The target is an acyl carrier protein from an unclassified Chryseobacterium. The binding site is a largely hydrophobic helical surface bordered by acidic residues, several of them in loops.

Target sequence: MTKQEFLAELKENLEIESEFNFDTKLQELEEWDSMTAMVLIGYVSENFDTVLTSDDIESFNTVNDIIEKIGLDKFS

Starting binder, a helical minibinder of 79 residues: QEEEEERRRRRRREFRDYYDFIRRNIEKFREPIRRGEASEERRRRFKRIAEILIRFLEKDPDPEARDVIEELRLAIELL

Predicted structure:
């Protein structure tokens, strides 16, 4: 999965209607809450075999931060 | 096969906090519904998210995942 595909999948699965790109400030989004966190953790576990914690979620400022936590080597 | 089983075991141990996280969020969501304070939009959003979580959990072989699935299904029915 490419980074651009990941961005599109996040927008869809988290149901983000706002403008959404790699530099979007996640914690400023109304849609960024504990419900989106639950989906993100499950999605990343299923697709990247990576376990995110609640501390990880709180540390993310942008989508790039999520990609770095997953590992750049896991993206094509 | 042995390596795959060990990977699954490790994953289940790491995921226990996730099951508790889901359960806490179900309770947080149901409180406003009991008080009649949840909007139609918020109830629909919870239903869609719960359905997504069920899909992920159905792939999880841990028996606790099945318990969480049933809790999510009940929460959807009580919307």
């Amino acid at each position: 999965m490419t980074k651009q595909e990941f961005l599109a999948e996040l927008k869809e699965n988290l149901e983000i209607e706002s403008e959404f790109n790699f530099d979007t400030k996640l914690q400023e989004l109304e849609e960024w809450d504990s419900m989106t966190a639950m989906v993100l953790i499950g999605y990343v576990s299923e697709n990247f075999d990576t376990v995110l914690t609640s501390d990880d979620i709180e540390s993310f400022n942008t989508v790039n931060d999520i990609i770095e936590k997953i590992g750049l080597d896991k993206f094509s | 096969q042995e390596e795959e089983e060990e990977r699954r075991r490790r994953r289940r141990r790491e995921f226990r906090d996730y099951y508790d996280f889901i359960r806490r969020n179900i309770e947080k969501f149901r409180e406003p519904i009991r008080r009649g304070e949840a909007s139609e939009e918020r109830r629909r959003r919870f239903k869609r998210i719960a359905e997504i979580l069920i899909r992920f959990l159905e792939k999880d072989p841990d028996p606790e995942a099945r318990d969480v699935i049933e809790e999510l299904r009940l929460a959807i029915e009580l919307l």

All structures and binding effects here are computed, not measured. Every swap is made in the binder, and each candidate is built from, and compared with, the best design so far.

## Candidate 1: F21K

What does F21K do to a ring that rests on target A37, M38 and I41? It is predicted to destabilize the complex. Lysine keeps target M38 and hydrogen-bonds to S54, but probably covers this hydrophobic patch less well.

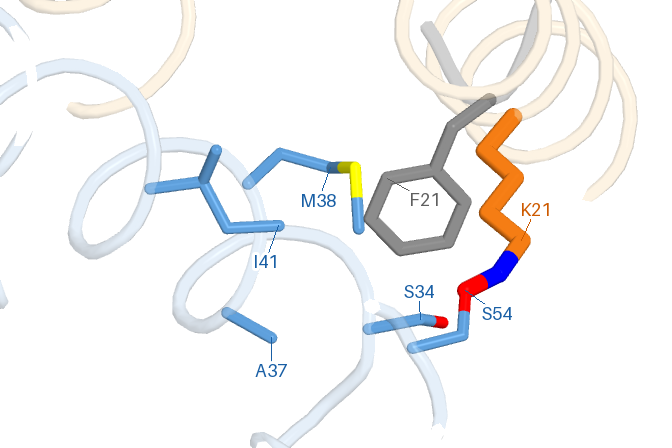
F21K near target S34, A37, M38, I41 and S54, with the old side chain gray, the new one orange and target residues blue. Throughout, dashed lines are the polar contacts of just the one model drawn; the discussion ignores those that don't recur across predictions.

## Candidate 2: I52K and K59Q

Binder I52 touches target V39, and binder K59 forms a salt bridge with target E46, so what follows from I52K with K59Q? Predicted affinity rises, and both swaps are kept. Glutamine gives up the bridge, while the new lysine retains target V39, meets N13 and pairs with E15. Its long, charge-tipped chain may suit this boundary between greasy and acidic surface, though the swaps are not tested separately.

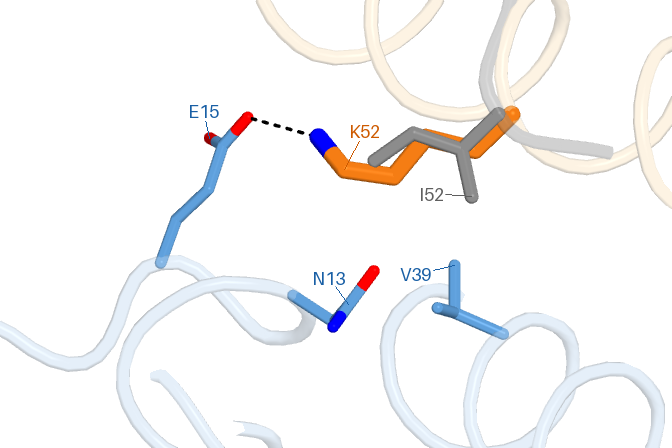
I52K beside target N13, E15 and V39.

## Candidate 3: D17P

Does D17P matter, given that the aspartate has no lasting target contact? The swap is expected to reduce affinity. Proline makes no steady contact either, and binder R45 leaves target M35. Lacking a backbone amide hydrogen, proline probably disturbs the first helix.

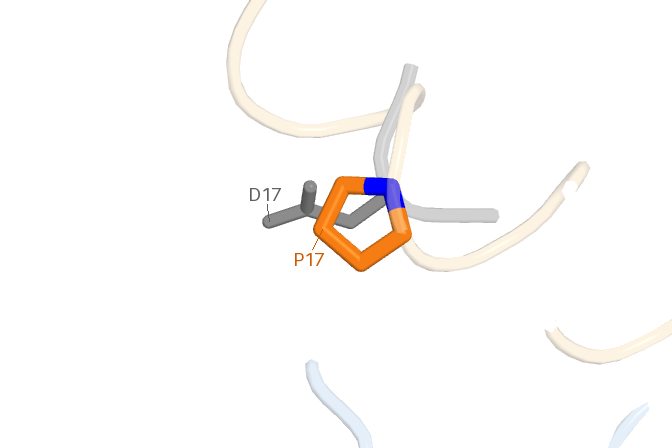
D17P, with no target residue close enough to draw.

## Candidate 4: Y18L and E51L

Binder Y18 lies against target M38, I41 and G42, hydrogen-bonding to the backbone of M38 and G42. How does Y18L fare with E51L, away from the interface? Predicted affinity falls sharply. Binder L18 touches only target I41, and binder L51 stays out of contact, so losing the ring and its hydroxyl is the likelier cause.

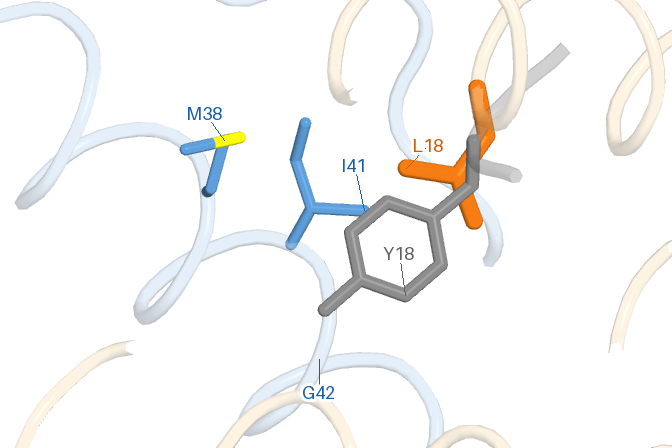
Y18L beside target M38, I41 and G42.

## Candidate 5: Y18L and D20L

What if Y18L takes the same tyrosine off target M38, I41 and G42, while D20L replaces a non-contacting aspartate? The pair is predicted to destabilize the complex greatly. No reliable binding arrangement emerges, so contacts cannot explain the result, though the recurring Y18L is the suspect.

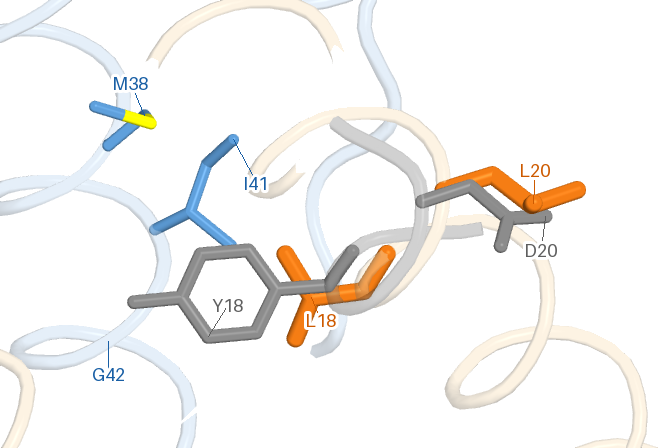
Y18L and D20L, with target M38, I41 and G42.

## Candidate 6: Q59K and D67E

What comes of Q59K, where glutamine only grazes target E46, plus D67E, at a third-helix position without steady contact? Predicted affinity is essentially unchanged, and neither swap is kept. Lysine restores the salt bridge to target E46, which apparently adds little. This points to I52K as the useful part of candidate 2.

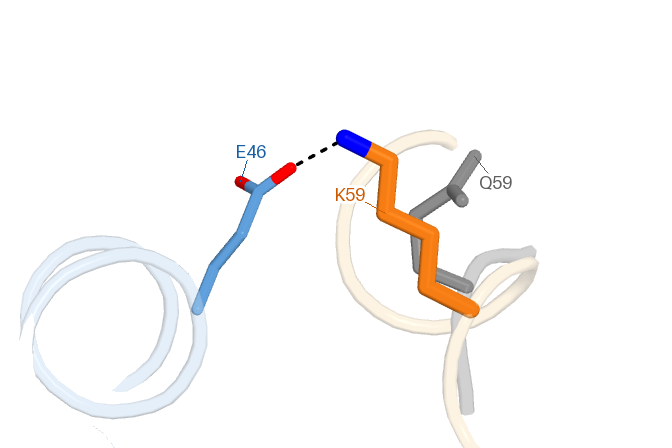
Q59K beside target E46.

## Candidate 7: I49K

Binder I49, on the second helix, sits against target M35 and V39, so what does I49K do? This swap alone is expected to reduce affinity severely. The binder cannot be placed with confidence, leaving new contacts unknown. Putting a charge into a hydrophobic contact is a plausible cost.

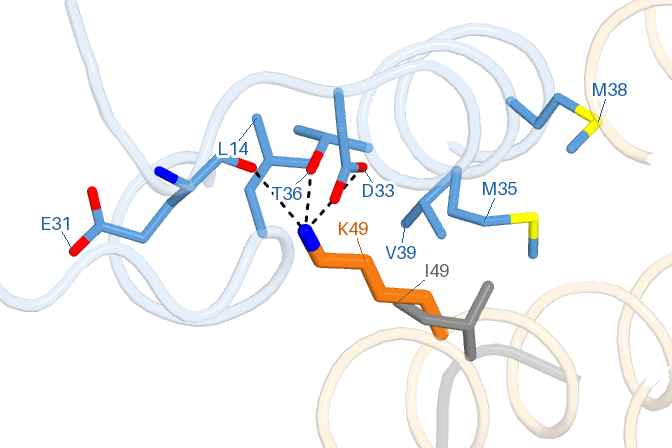
I49K amid target residues including D33, M35, T36 and V39.

## Candidate 8: R11N and Y18H

Binder R11 only brushes target S45, D49 and V51, whereas binder Y18 bonds to the backbone of target M38 and G42. How do R11N and Y18H fare? Predicted affinity drops steeply. Asparagine hydrogen-bonds to target D49. Histidine still touches target M38 and I41 but bonds to the backbone of L52 instead. It may be too short to replace tyrosine, although R11N could share the blame.

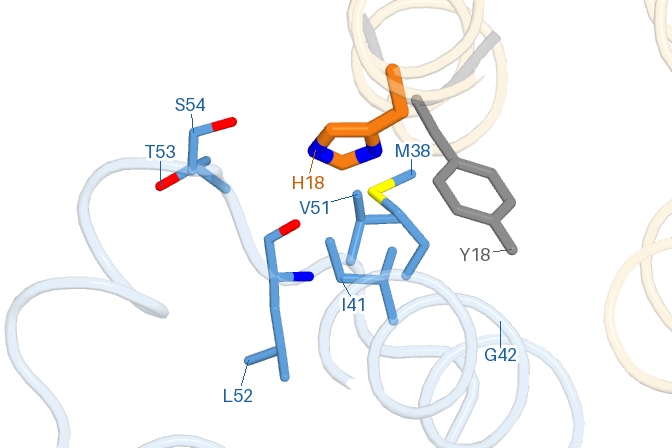
Y18H amid target residues including M38, I41, G42 and L52.

## Candidate 9: R23M and I49K

What happens when R23M, outside the interface, joins I49K, at the contact with target M35 and V39? Together they are predicted to destabilize the complex strongly. Lysine keeps both contacts, pairs with target D33 and hydrogen-bonds to T36 and the E31 backbone. These bonds may not repay the cost of stripping water from its charge.

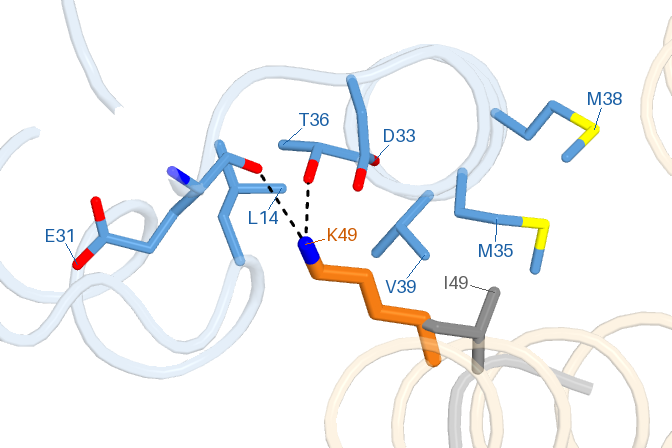
I49K with target residues including E31, D33, M35, T36 and V39.

## Candidate 10: Y19M and N25E

Binder Y19 has no steady target partner, while binder N25 hydrogen-bonds to target S34 and touches M38. What do Y19M and N25E bring? They are expected to enhance affinity, and both carry forward. Glutamate keeps those contacts and also nestles against target S34, while methionine stays out of contact. A closer fit may help, but neither swap can be credited alone.

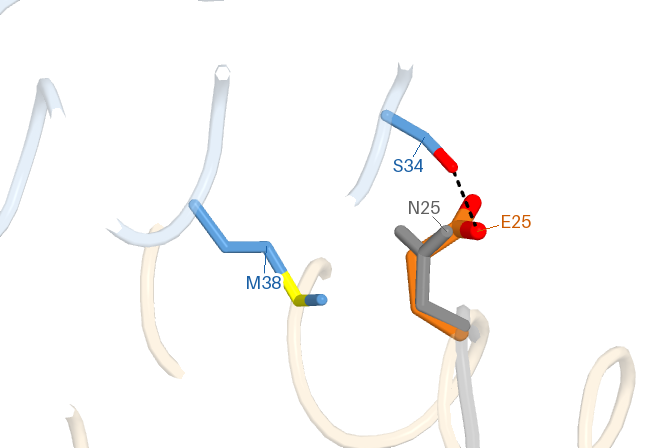
N25E beside target S34 and M38.

## Candidate 11: F15L

With binder F15 now only skimming target S45 and V51, what does F15L change? It is predicted to stabilize the complex and joins the best design so far. Leucine settles against target V51, probably fitting this edge more easily than the bulky ring.

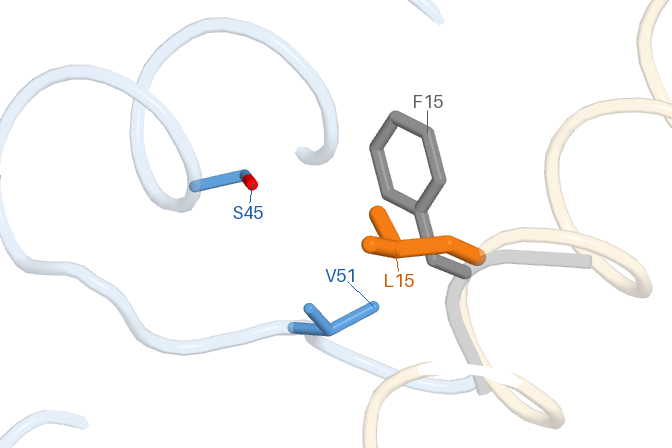
F15L beside target S45 and V51.

## Candidate 12: Y18L and E70R

How does the updated binder take Y18L, at the contact with target M38, I41 and G42, alongside E70R, off the interface? Predicted affinity falls. The binder shifts, bringing leucine onto target S34, M35 and M38 and losing contacts with D49 and V51. This suggests that tyrosine helps hold the first helix in place.

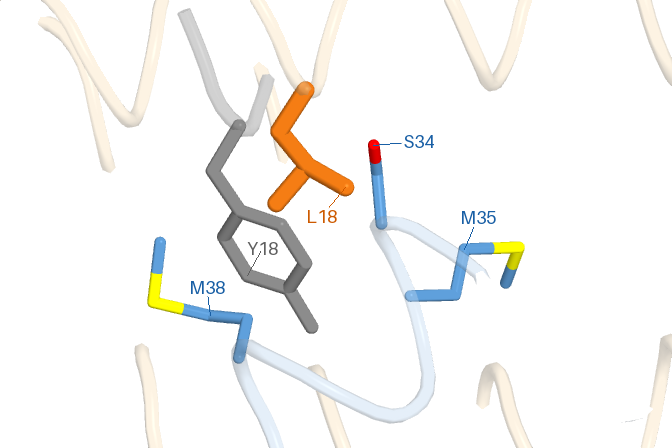
Y18L with target S34, M35 and M38, the old binder overlaid on the new pose.

## Candidate 13: F21K and R55K

Binder F21 now covers target S34, A37, M38 and I41, and binder R55 has no regular contact. Where do F21K and R55K lead? They are expected to reduce affinity greatly. The binder moves, and its K21 merely grazes target S34, S54 and E58, suggesting that lysine cannot hold the hydrophobic patch.

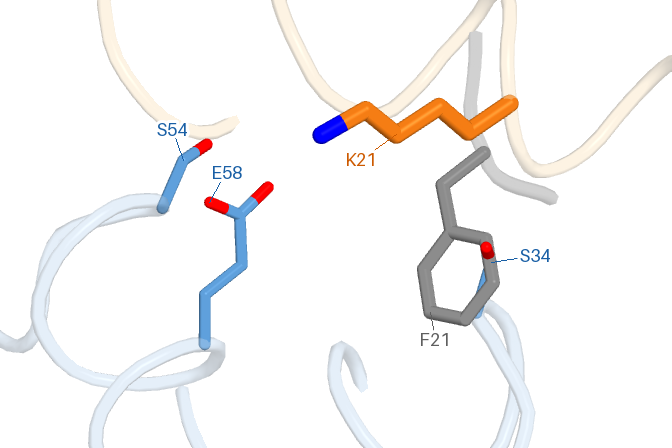
F21K with target S34, S54 and E58, the old binder overlaid on the new pose.

## Candidate 14: Y18L and F21K

What if Y18L and F21K replace both rings lying over target M38 and I41? Predicted affinity falls a long way. In the repositioned binder, leucine touches only target M38 and lysine pairs with target E58. That salt bridge seems a poor substitute for broad aromatic contact.

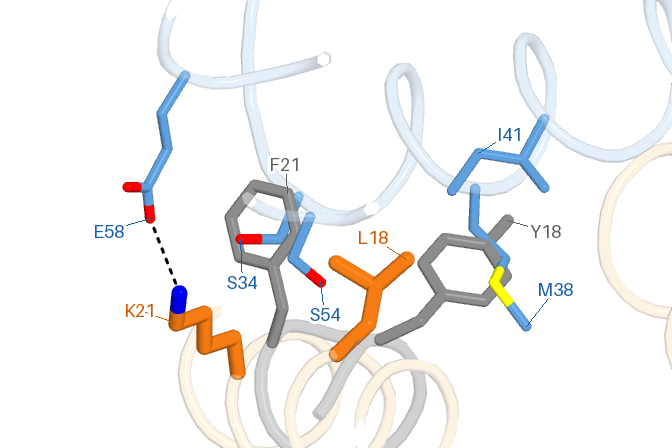
Y18L and F21K with target S34, M38, I41, S54 and E58, the old binder overlaid on the new pose.

## Candidate 15: D17P and I49K

How does D17P, at a non-contacting position, combine with I49K, over target M35 and V39? The combination is predicted to destabilize the complex severely. Lysine again pairs with target D33, but the binder shifts and its Y18 loses target G42. Each swap is unfavorable alone, so both may contribute.

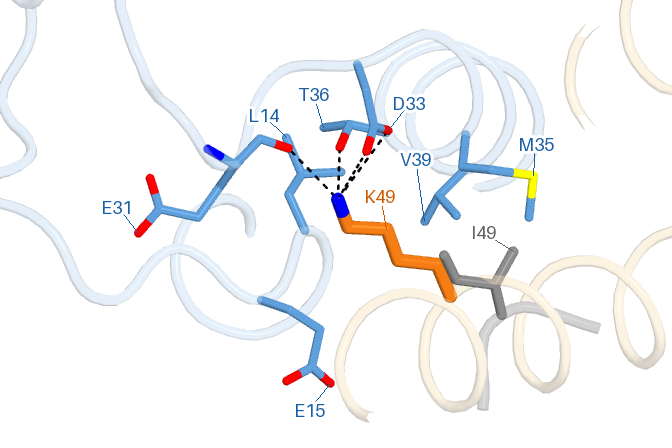
I49K near target residues including E15, E31, D33, M35, T36 and V39.

## Candidate 16: F21K and I49K

What results when F21K replaces the ring on target S34, A37, M38 and I41, and I49K the isoleucine on target M35 and V39? Predicted affinity falls sharply. The binder slides, leaving its K21 on target S34 and its K49 among target E15, E31, D33 and T36. Both charges appear to favor polar neighbors over the hydrophobic center.

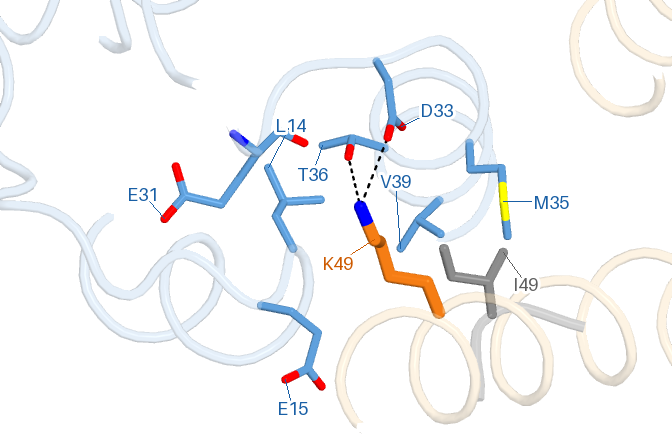
I49K surrounded by target residues including E15, E31, D33 and T36.

## What the target wants

The best design overall is candidate 11, carrying F15L, Y19M, N25E, I52K and K59Q. Its predicted affinity is far above that of the start, and its interface is modelled with confidence.

Final sequence: QEEEEERRRRRRRELRDYMDFIRREIEKFREPIRRGEASEERRRRFKRIAEKLIRFLEQDPDPEARDVIEELRLAIELL

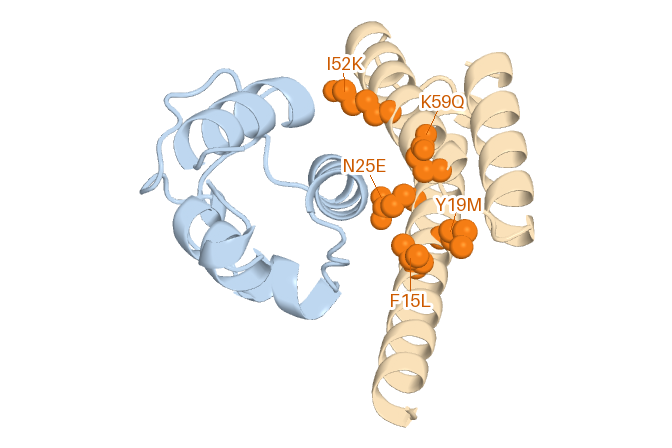
The final complex, with the target pale blue, the binder pale orange and side chains that differ from the start as orange spheres.

The predictions favor a hydrophobic center on the binder: Y18 bonding to the target backbone, F21 covering target A37, M38 and I41, and I49 on target M35 and V39. Binder I22, F29, F46, L53 and F56 extend this surface, though no swap tests them.

At the rim, they favor leucine at binder position 15 and, on evidence from paired swaps, lysine at 52 near target E15 and glutamate at 25 near target S34. Binder R11, R45 and R48 pair with target D49, D33 and E15 respectively, while a salt bridge from binder position 59 seems dispensable.

They disfavor lysine at binder positions 21 and 49, proline at 17, and every tested design with leucine or histidine at 18. In these candidates, new polar bonds do not make up for disturbing the hydrophobic center.